# Side-chain replacements in a minibinder against a Burkholderiales protein

The target is a water stress and hypersensitive response domain-containing protein from Burkholderiales.

Target sequence: MMRRVRAAALGLALLASLAAPPARAQTAPEVSIARVDSLALEGQTAVLDLTLSIRNPNGMALPLQALRFHCWLNGVDVSQGRSTTPVTIPAGGRAQVPVRLDVDGPSMLGVLAALPPDGTVSYRLDGSAEIGLTMLQVPFSHSGTVQLNLR

Starting binder sequence: SSYLSPEELAEEKSRKHANELVMEAVEKLIRIFKIVKDPNLWRTVRKTFKKIFNLLKKASKLKAGSKKKEKYIKQVQELLDELDEYEEEAKAEN

Folding the sequences together gives this model.
Amino acid sequence: MMRRVRAAALGLALLASLAAPPARAQTAPEVSIARVDSLALEGQTAVLDLTLSIRNPNGMALPLQALRFHCWLNGVDVSQGRSTTPVTIPAGGRAQVPVRLDVDGPSMLGVLAALPPDGTVSYRLDGSAEIGLTMLQVPFSHSGTVQLNLR
Amino acid sequence: SSYLSPEELAEEKSRKHANELVMEAVEKLIRIFKIVKDPNLWRTVRKTFKKIFNLLKKASKLKAGSKKKEKYIKQVQELLDELDEYEEEAKAEN
Repeated sequence: MMRRVRAAALGLALLASLAAPPARAQTAPEVSIARVDSLALEGQTAVLDLTLSIRNPNGMALPLQALRFHCWLNGVDVSQGRSTTPVTIPAGGRAQVPVRLDVDGPSMLGVLAALPPDGTVSYRLDGSAEIGLTMLQVPFSHSGTVQLNLR
Repeated sequence: SSYLSPEELAEEKSRKHANELVMEAVEKLIRIFKIVKDPNLWRTVRKTFKKIFNLLKKASKLKAGSKKKEKYIKQVQELLDELDEYEEEAKAEN
């Protein structure tokens, strides 16, 4: 009769596939800093406006509800950021999401102290993306560079 | 607020003053970065900025009102004046 071992193996394989790490599979968005839009000083803090680029590597549309992340610039722990504006990202597509970071003075001092003449800033983003109406949380981590183009 | 001890109020005031110096340094550095064209001048500005950062870090470990803290703060103010000189040099290069 139908191989119950084969049916159980297919069931276990499907469960194992659902349990596979989503960050390397196909569900995690790729979150990067596309640009620094502005840096303004407000009293005792610096306000840093960024545009994130979020890539959907999946073959299906990605209904992004929210992002939360921690940000390092030039190795300095600067702030946490978030976006709560929903966006659906087409399969293989991208979206841009504005975020605002409040950075204390000492942290901003450290970032600028490491700034080379060409204005290149290294960054790390660690966080989670909320996907769909089920509040599924998908972790992401990304490092890269962006120009601090304030000229 | 009204529930802080005199020592806690002095420490709060000292931290606020230090942060004002940090924000002044940040503002000057941003202004210079926007106009500087000579990478060697920028490196000099960064060295001065690193001295400011280190002095403020050392000062942050000291009690408000201590002589050593006041010495570090005075050195920071002198270095902020040097940044003004570098800003003028950067303007002259444009």

All structures and binding outcomes described here are computed, and none comes from an experiment.

## Helix 2 and the target's Leu109 to Leu115 stretch

Predicted affinity for the target increases following Arg46→Gln in the binder. The arginine, on helix 2, lies against target Leu115 and hydrogen-bonds to its backbone. Glutamine keeps that bond and adds others to the backbone of Leu112 and Ala113, near the end of a target helix. The shorter, neutral amide probably fits this exposed main chain better. This mutant becomes the baseline, the design on which further replacements are made.

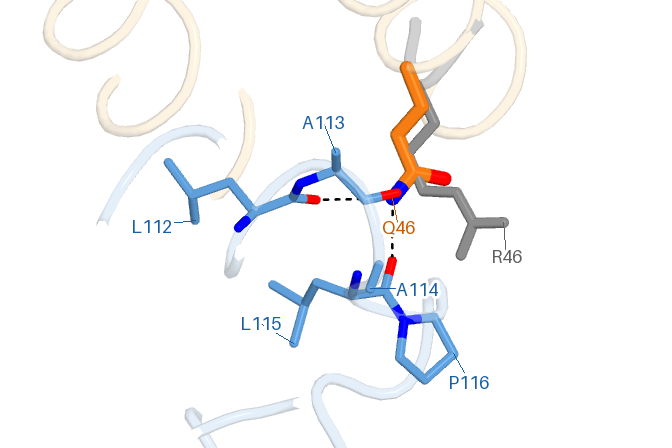
Arg46→Gln beside target Leu112, Ala113 and Leu115, with the old side chain gray, the new one orange and target residues blue. Each close-up shows one of several predicted models, with close polar atoms joined by dashes; only those that persist from model to model count as bonds in the text.

When Phe49→Val is introduced, the modelled complex is much tighter. One turn along from binder Gln46, the phenylalanine touches target Leu109 and Ala113, whereas valine touches only Leu109. A large gain despite less contact suggests that the ring is too bulky for the two helices to settle together. Val49 joins the baseline.

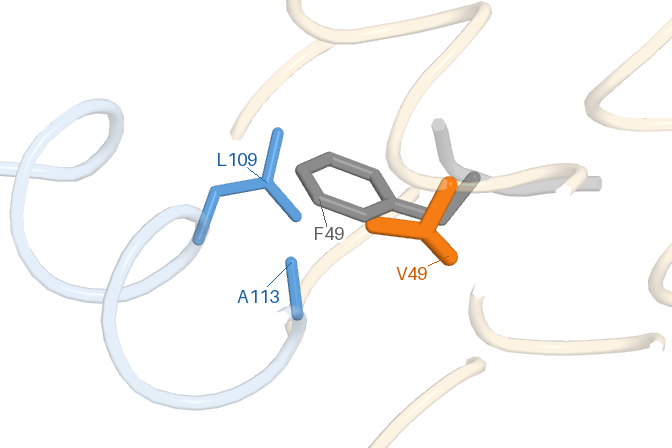
Phe49→Val with target Leu109 and Ala113.

## Around the target's Gln44 loop and Pro106

Compared with the baseline, the binder carrying Met23→Phe shows a loss of predicted affinity. The methionine, on helix 1, rests on target Leu41, Gln44 and Thr45. Phenylalanine keeps these and reaches Gly105, but binder Ala25 loses target Leu109. A rigid ring may shift the helix where a flexible chain can mould itself to the surface. Met23 stays.

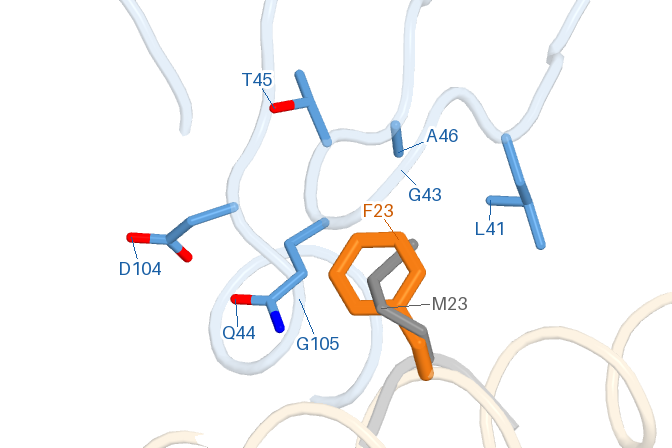
Met23→Phe among target Leu41, Gln44, Thr45 and Gly105.

Computed affinity is maintained following Phe53→Tyr. The helix 2 ring exchanges its contact with target Pro106 for one with Leu109. One nonpolar partner appears to serve as well as the other, and the hydroxyl finds no hydrogen bond on the target. The baseline keeps phenylalanine.

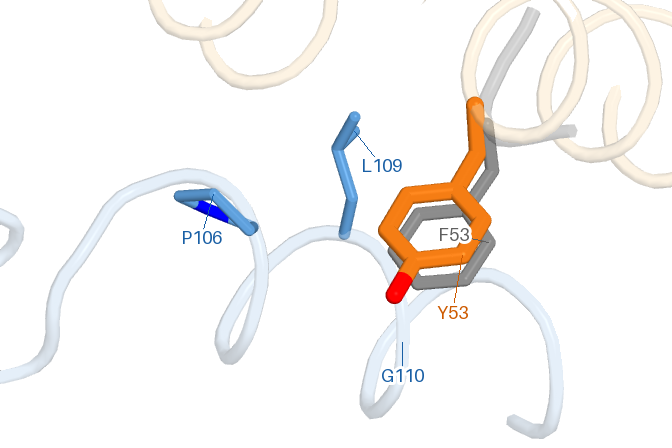
Phe53→Tyr with target Pro106, Leu109 and Gly110.

With Leu56→Asn, the complex is predicted to be about as tight as before. This helix 2 leucine has no persistent target contact, and asparagine only grazes target Pro106, while binder Ala25 loses target Leu109. The position seems too peripheral to matter much, and the mutant is set aside.

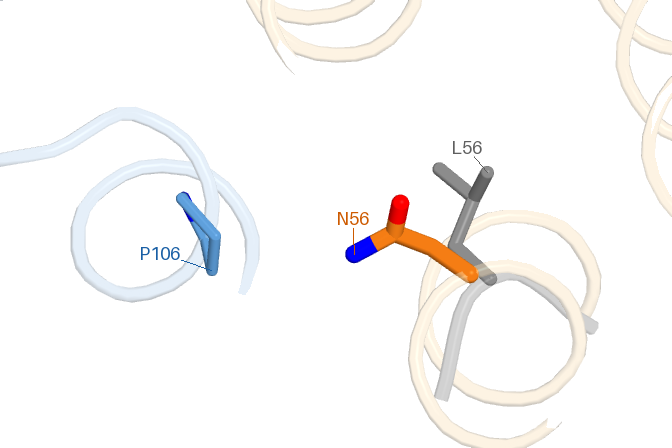
Leu56→Asn near target Pro106.

The binder carrying Ala25→Ser shows essentially no change in expected affinity. Both small side chains lean from helix 1 onto target Leu109, so the hydroxyl appears to be accommodated without adding anything. Alanine is retained.

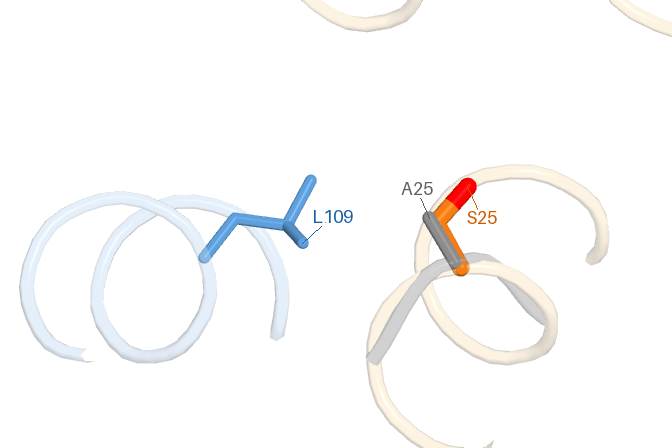
Ala25→Ser beside target Leu109.

## The binder's N-terminal loop

Modelled affinity holds steady following Tyr3→Asn. Neither residue makes a lasting contact with the target. Elsewhere, binder Arg43 gains target Pro117, while binder Val22 and Ala25 lose target Leu109, shifts that the contacts at position 3 do not explain. The baseline is unchanged.

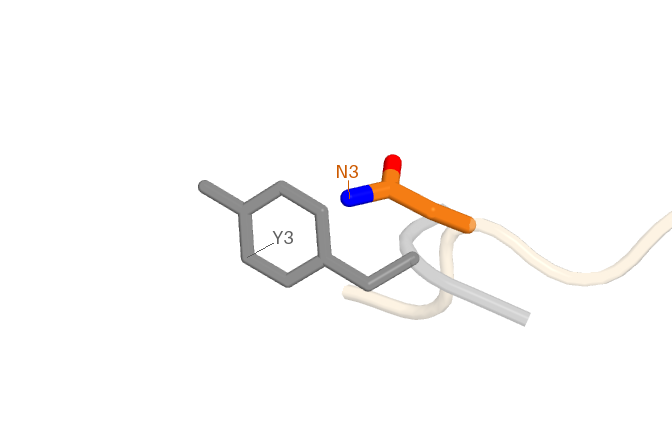
Tyr3→Asn, with no target residue near enough to be drawn.

## The binding face of both helices

When Met23→Gln + Arg43→Met + Gln46→Val is introduced, the predicted complex is far weaker. The mutant cannot be placed reliably on the target, so only the old contacts can be read. Valine has no side-chain amide to bond with the backbone of target Leu112, Ala113 and Leu115, and glutamine puts a polar group where methionine covers target Leu41. Binder Arg43 only brushes target Pro117, which makes the other two replacements likelier causes, although none is isolated. All three are dropped.

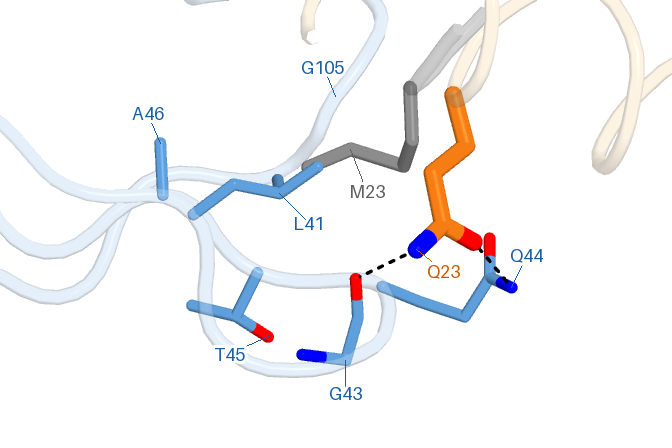
Met23→Gln with target Leu41, Gln44, Thr45 and Gly105.

Against the baseline, the Val22→Asn mutant shows no real change in computed affinity. The helix 1 valine contacts target Gly105, Pro106 and Leu109, and asparagine keeps the first two. Binder Val49 also gains target Ala113, while binder Phe53 loses target Pro106. These small exchanges may cancel out, and valine stays.

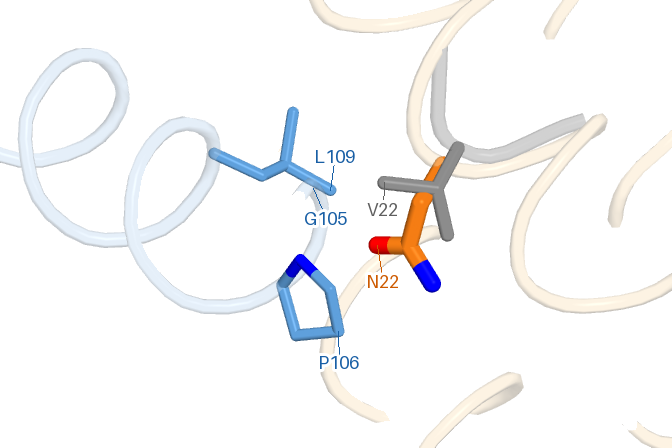
Val22→Asn against target Gly105, Pro106 and Leu109.

## The rims near target Pro117 and Gln44

Predicted affinity is maintained following Arg43→Val. The arginine's glancing contact from helix 2 to target Pro117 disappears, and binder Val22 loses target Leu109. Neither length nor positive charge seems necessary here, but the replacement offers no advantage and is not kept.

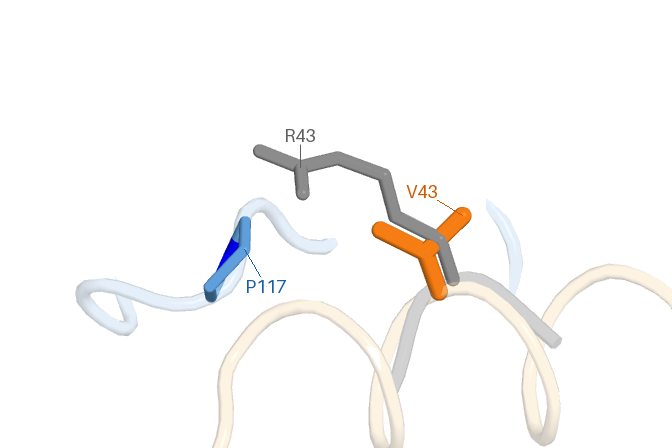
Arg43→Val near target Pro117.

When Lys16→Ile is introduced, the modelled complex is about equally tight. The lysine, on helix 1, just reaches target Gln44, and isoleucine has no stable partner on the target. So marginal a contact is presumably cheap to lose. Lys16 remains.

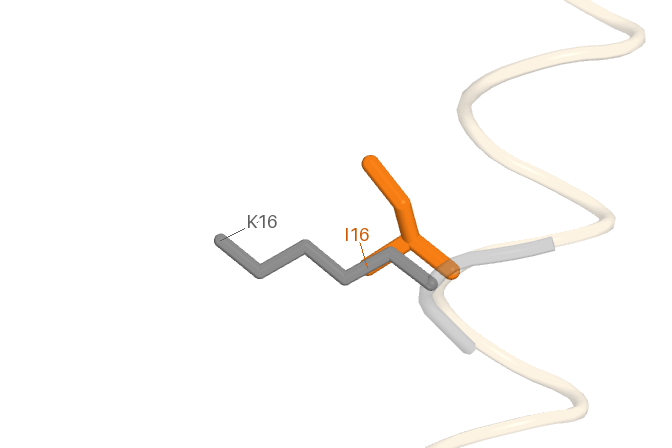
Lys16→Ile, with no target residue close enough to show.

The binder carrying Arg43→Trp shows about the same expected affinity as the baseline. An indole can stack on proline, but this one makes no sustained contact with target Pro117, which the arginine skims. Binder Ile30 gains target Leu112 and binder Val22 loses target Leu109. With valine and tryptophan both tolerated, position 43 probably lies outside the main interface. Arginine stays.

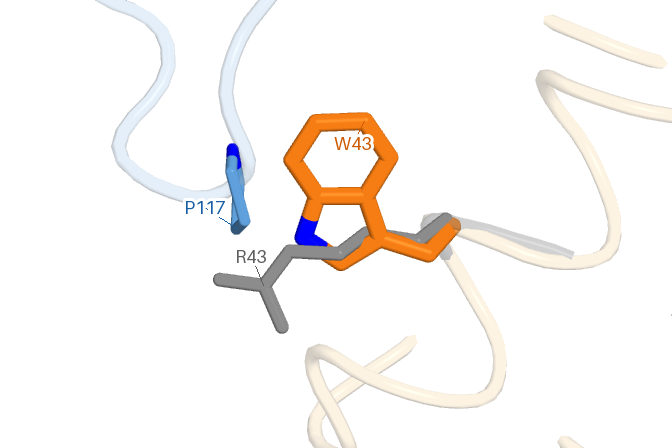
Arg43→Trp near target Pro117.

## The surface between target Leu41 and Ala113

Computed affinity falls steeply following Val22→Leu + Met23→Trp + Glu27→Leu, all on helix 1. Leu22 keeps target Pro106 and Leu109 but loses Gly105, and Leu27 meets target Leu41 as the glutamate does. Trp23 retains the methionine's partners, adds target Asp104 and Gly105, and hydrogen-bonds to Gln44.

Other parts of the binder give ground. Although Phe33 gains target Leu148, binder Ala25, Val26 and Trp42 lose their packing against target Leu109, Leu41 and Leu115, respectively. A large ring at 23 may wedge the surfaces apart, in keeping with the phenylalanine mutant, but the three effects cannot be separated. None of the replacements is carried forward.

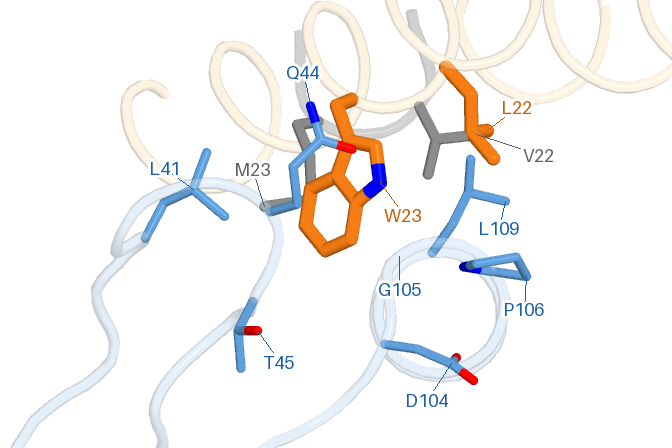
Met23→Trp and Val22→Leu with target Leu41, Gln44, Asp104, Gly105, Pro106 and Leu109.

When Glu20→Thr + Val49→Ala + Leu56→Asn is introduced, the predicted complex is tighter. On helix 1, Thr20 hydrogen-bonds to target Gln44, which the glutamate hardly reaches. On helix 2, Ala49 touches target Ala113 in place of Leu109, and Asn56 grazes target Pro106. Binder Arg43, Ile52 and Phe53 now settle against target Pro117, Leu109 and Gly110, respectively, while binder Ala25 loses target Leu109 and Gln46 gives up its bond to target Leu112.

The new hydrogen bond may help, as may closer seating of helix 2 over a smaller residue 49. Asn56 makes no clear difference alone, but the gain cannot be assigned to either of the others. All three enter the baseline.

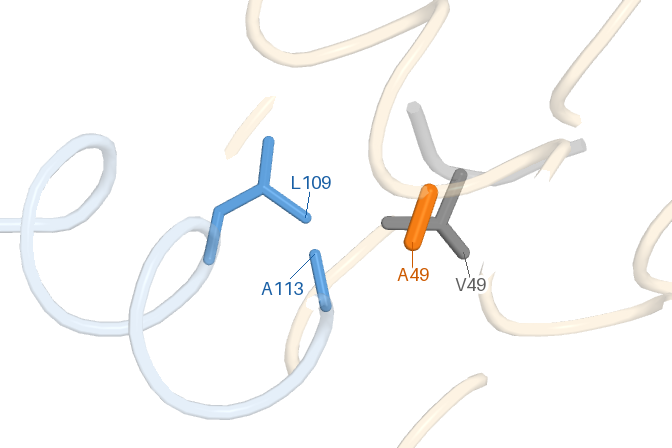
Val49→Ala with target Leu109 and Ala113.

## The target's C-terminal segment and Gln44 edge

Compared with this baseline, the binder carrying Glu7→Lys + Phe33→Tyr + Val36→Met shows no appreciable change in modelled affinity. Position 7 has no regular target contact in either form. Tyr33 preserves the ring's contacts with target Leu115 and Arg151 and the backbone bond to Arg151. It also adds target Leu150 and trades packing against Gly119 for a hydrogen bond to its backbone. In the binder's loop, Met36 lies on target Pro117, whereas valine only skims Arg151. The contacts do not explain why these additions bring no gain, and the mutant is not kept.

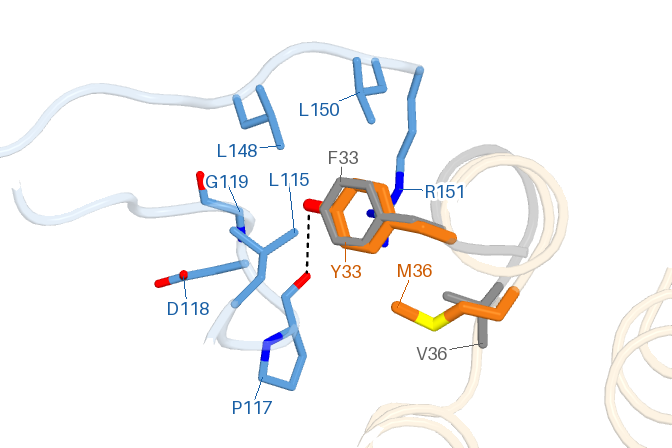
Phe33→Tyr and Val36→Met with target Leu115, Pro117, Gly119, Leu150 and Arg151.

Predicted affinity is maintained following Lys16→Arg. Both basic side chains make only a faint contact with target Gln44, and binder Ile30 picks up target Leu150. As with isoleucine, the choice of residue here seems to matter little, and lysine stays.

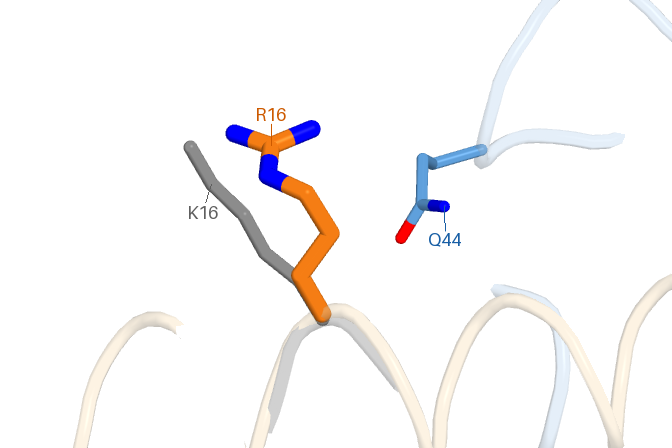
Lys16→Arg near target Gln44.

## The interface as a whole

The best design differs from the start by Glu20→Thr + Arg46→Gln + Phe49→Ala + Leu56→Asn. Its predicted binding is far stronger, and its interface is modelled with confidence.

Final binder sequence: SSYLSPEELAEEKSRKHANTLVMEAVEKLIRIFKIVKDPNLWRTVQKTAKKIFNLNKKASKLKAGSKKKEKYIKQVQELLDELDEYEEEAKAEN

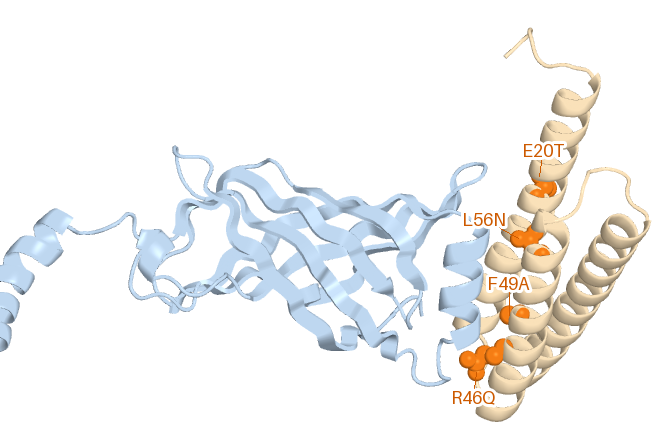
The final complex, with the target pale blue, the binder pale orange and side chains that differ from the start as orange spheres.

The predictions favor a binder that covers the target's exposed leucines with a closely fitting nonpolar face. On helix 1, Met23, Val26, Leu29 and Ile30 together cover target Leu39, Leu41, Met108, Leu109 and Leu112. Binder Phe33, Pro39 and Trp42 meet the target's Leu115 to Gly119 loop, and binder Ile52 and Phe53 flank target Leu109. Many of these positions are never varied, so their role is inferred from the structure.

For polar contacts, the models favor glutamine at binder position 46, bonded to the target backbone at Ala113 and Leu115. Binder Asn19 and Thr20 supply hydrogen bonds to target Gln44. Position 49 does best with a small side chain, and position 23 with flexible, nonpolar methionine, while the single replacements at 3, 16, 22, 25, 43, 53 and 56 make little difference. The predictions argue against aromatic bulk at 23 or 49, even when it touches more of the target, and, less certainly, against combining a polar residue at 23 with loss of the amide at 46.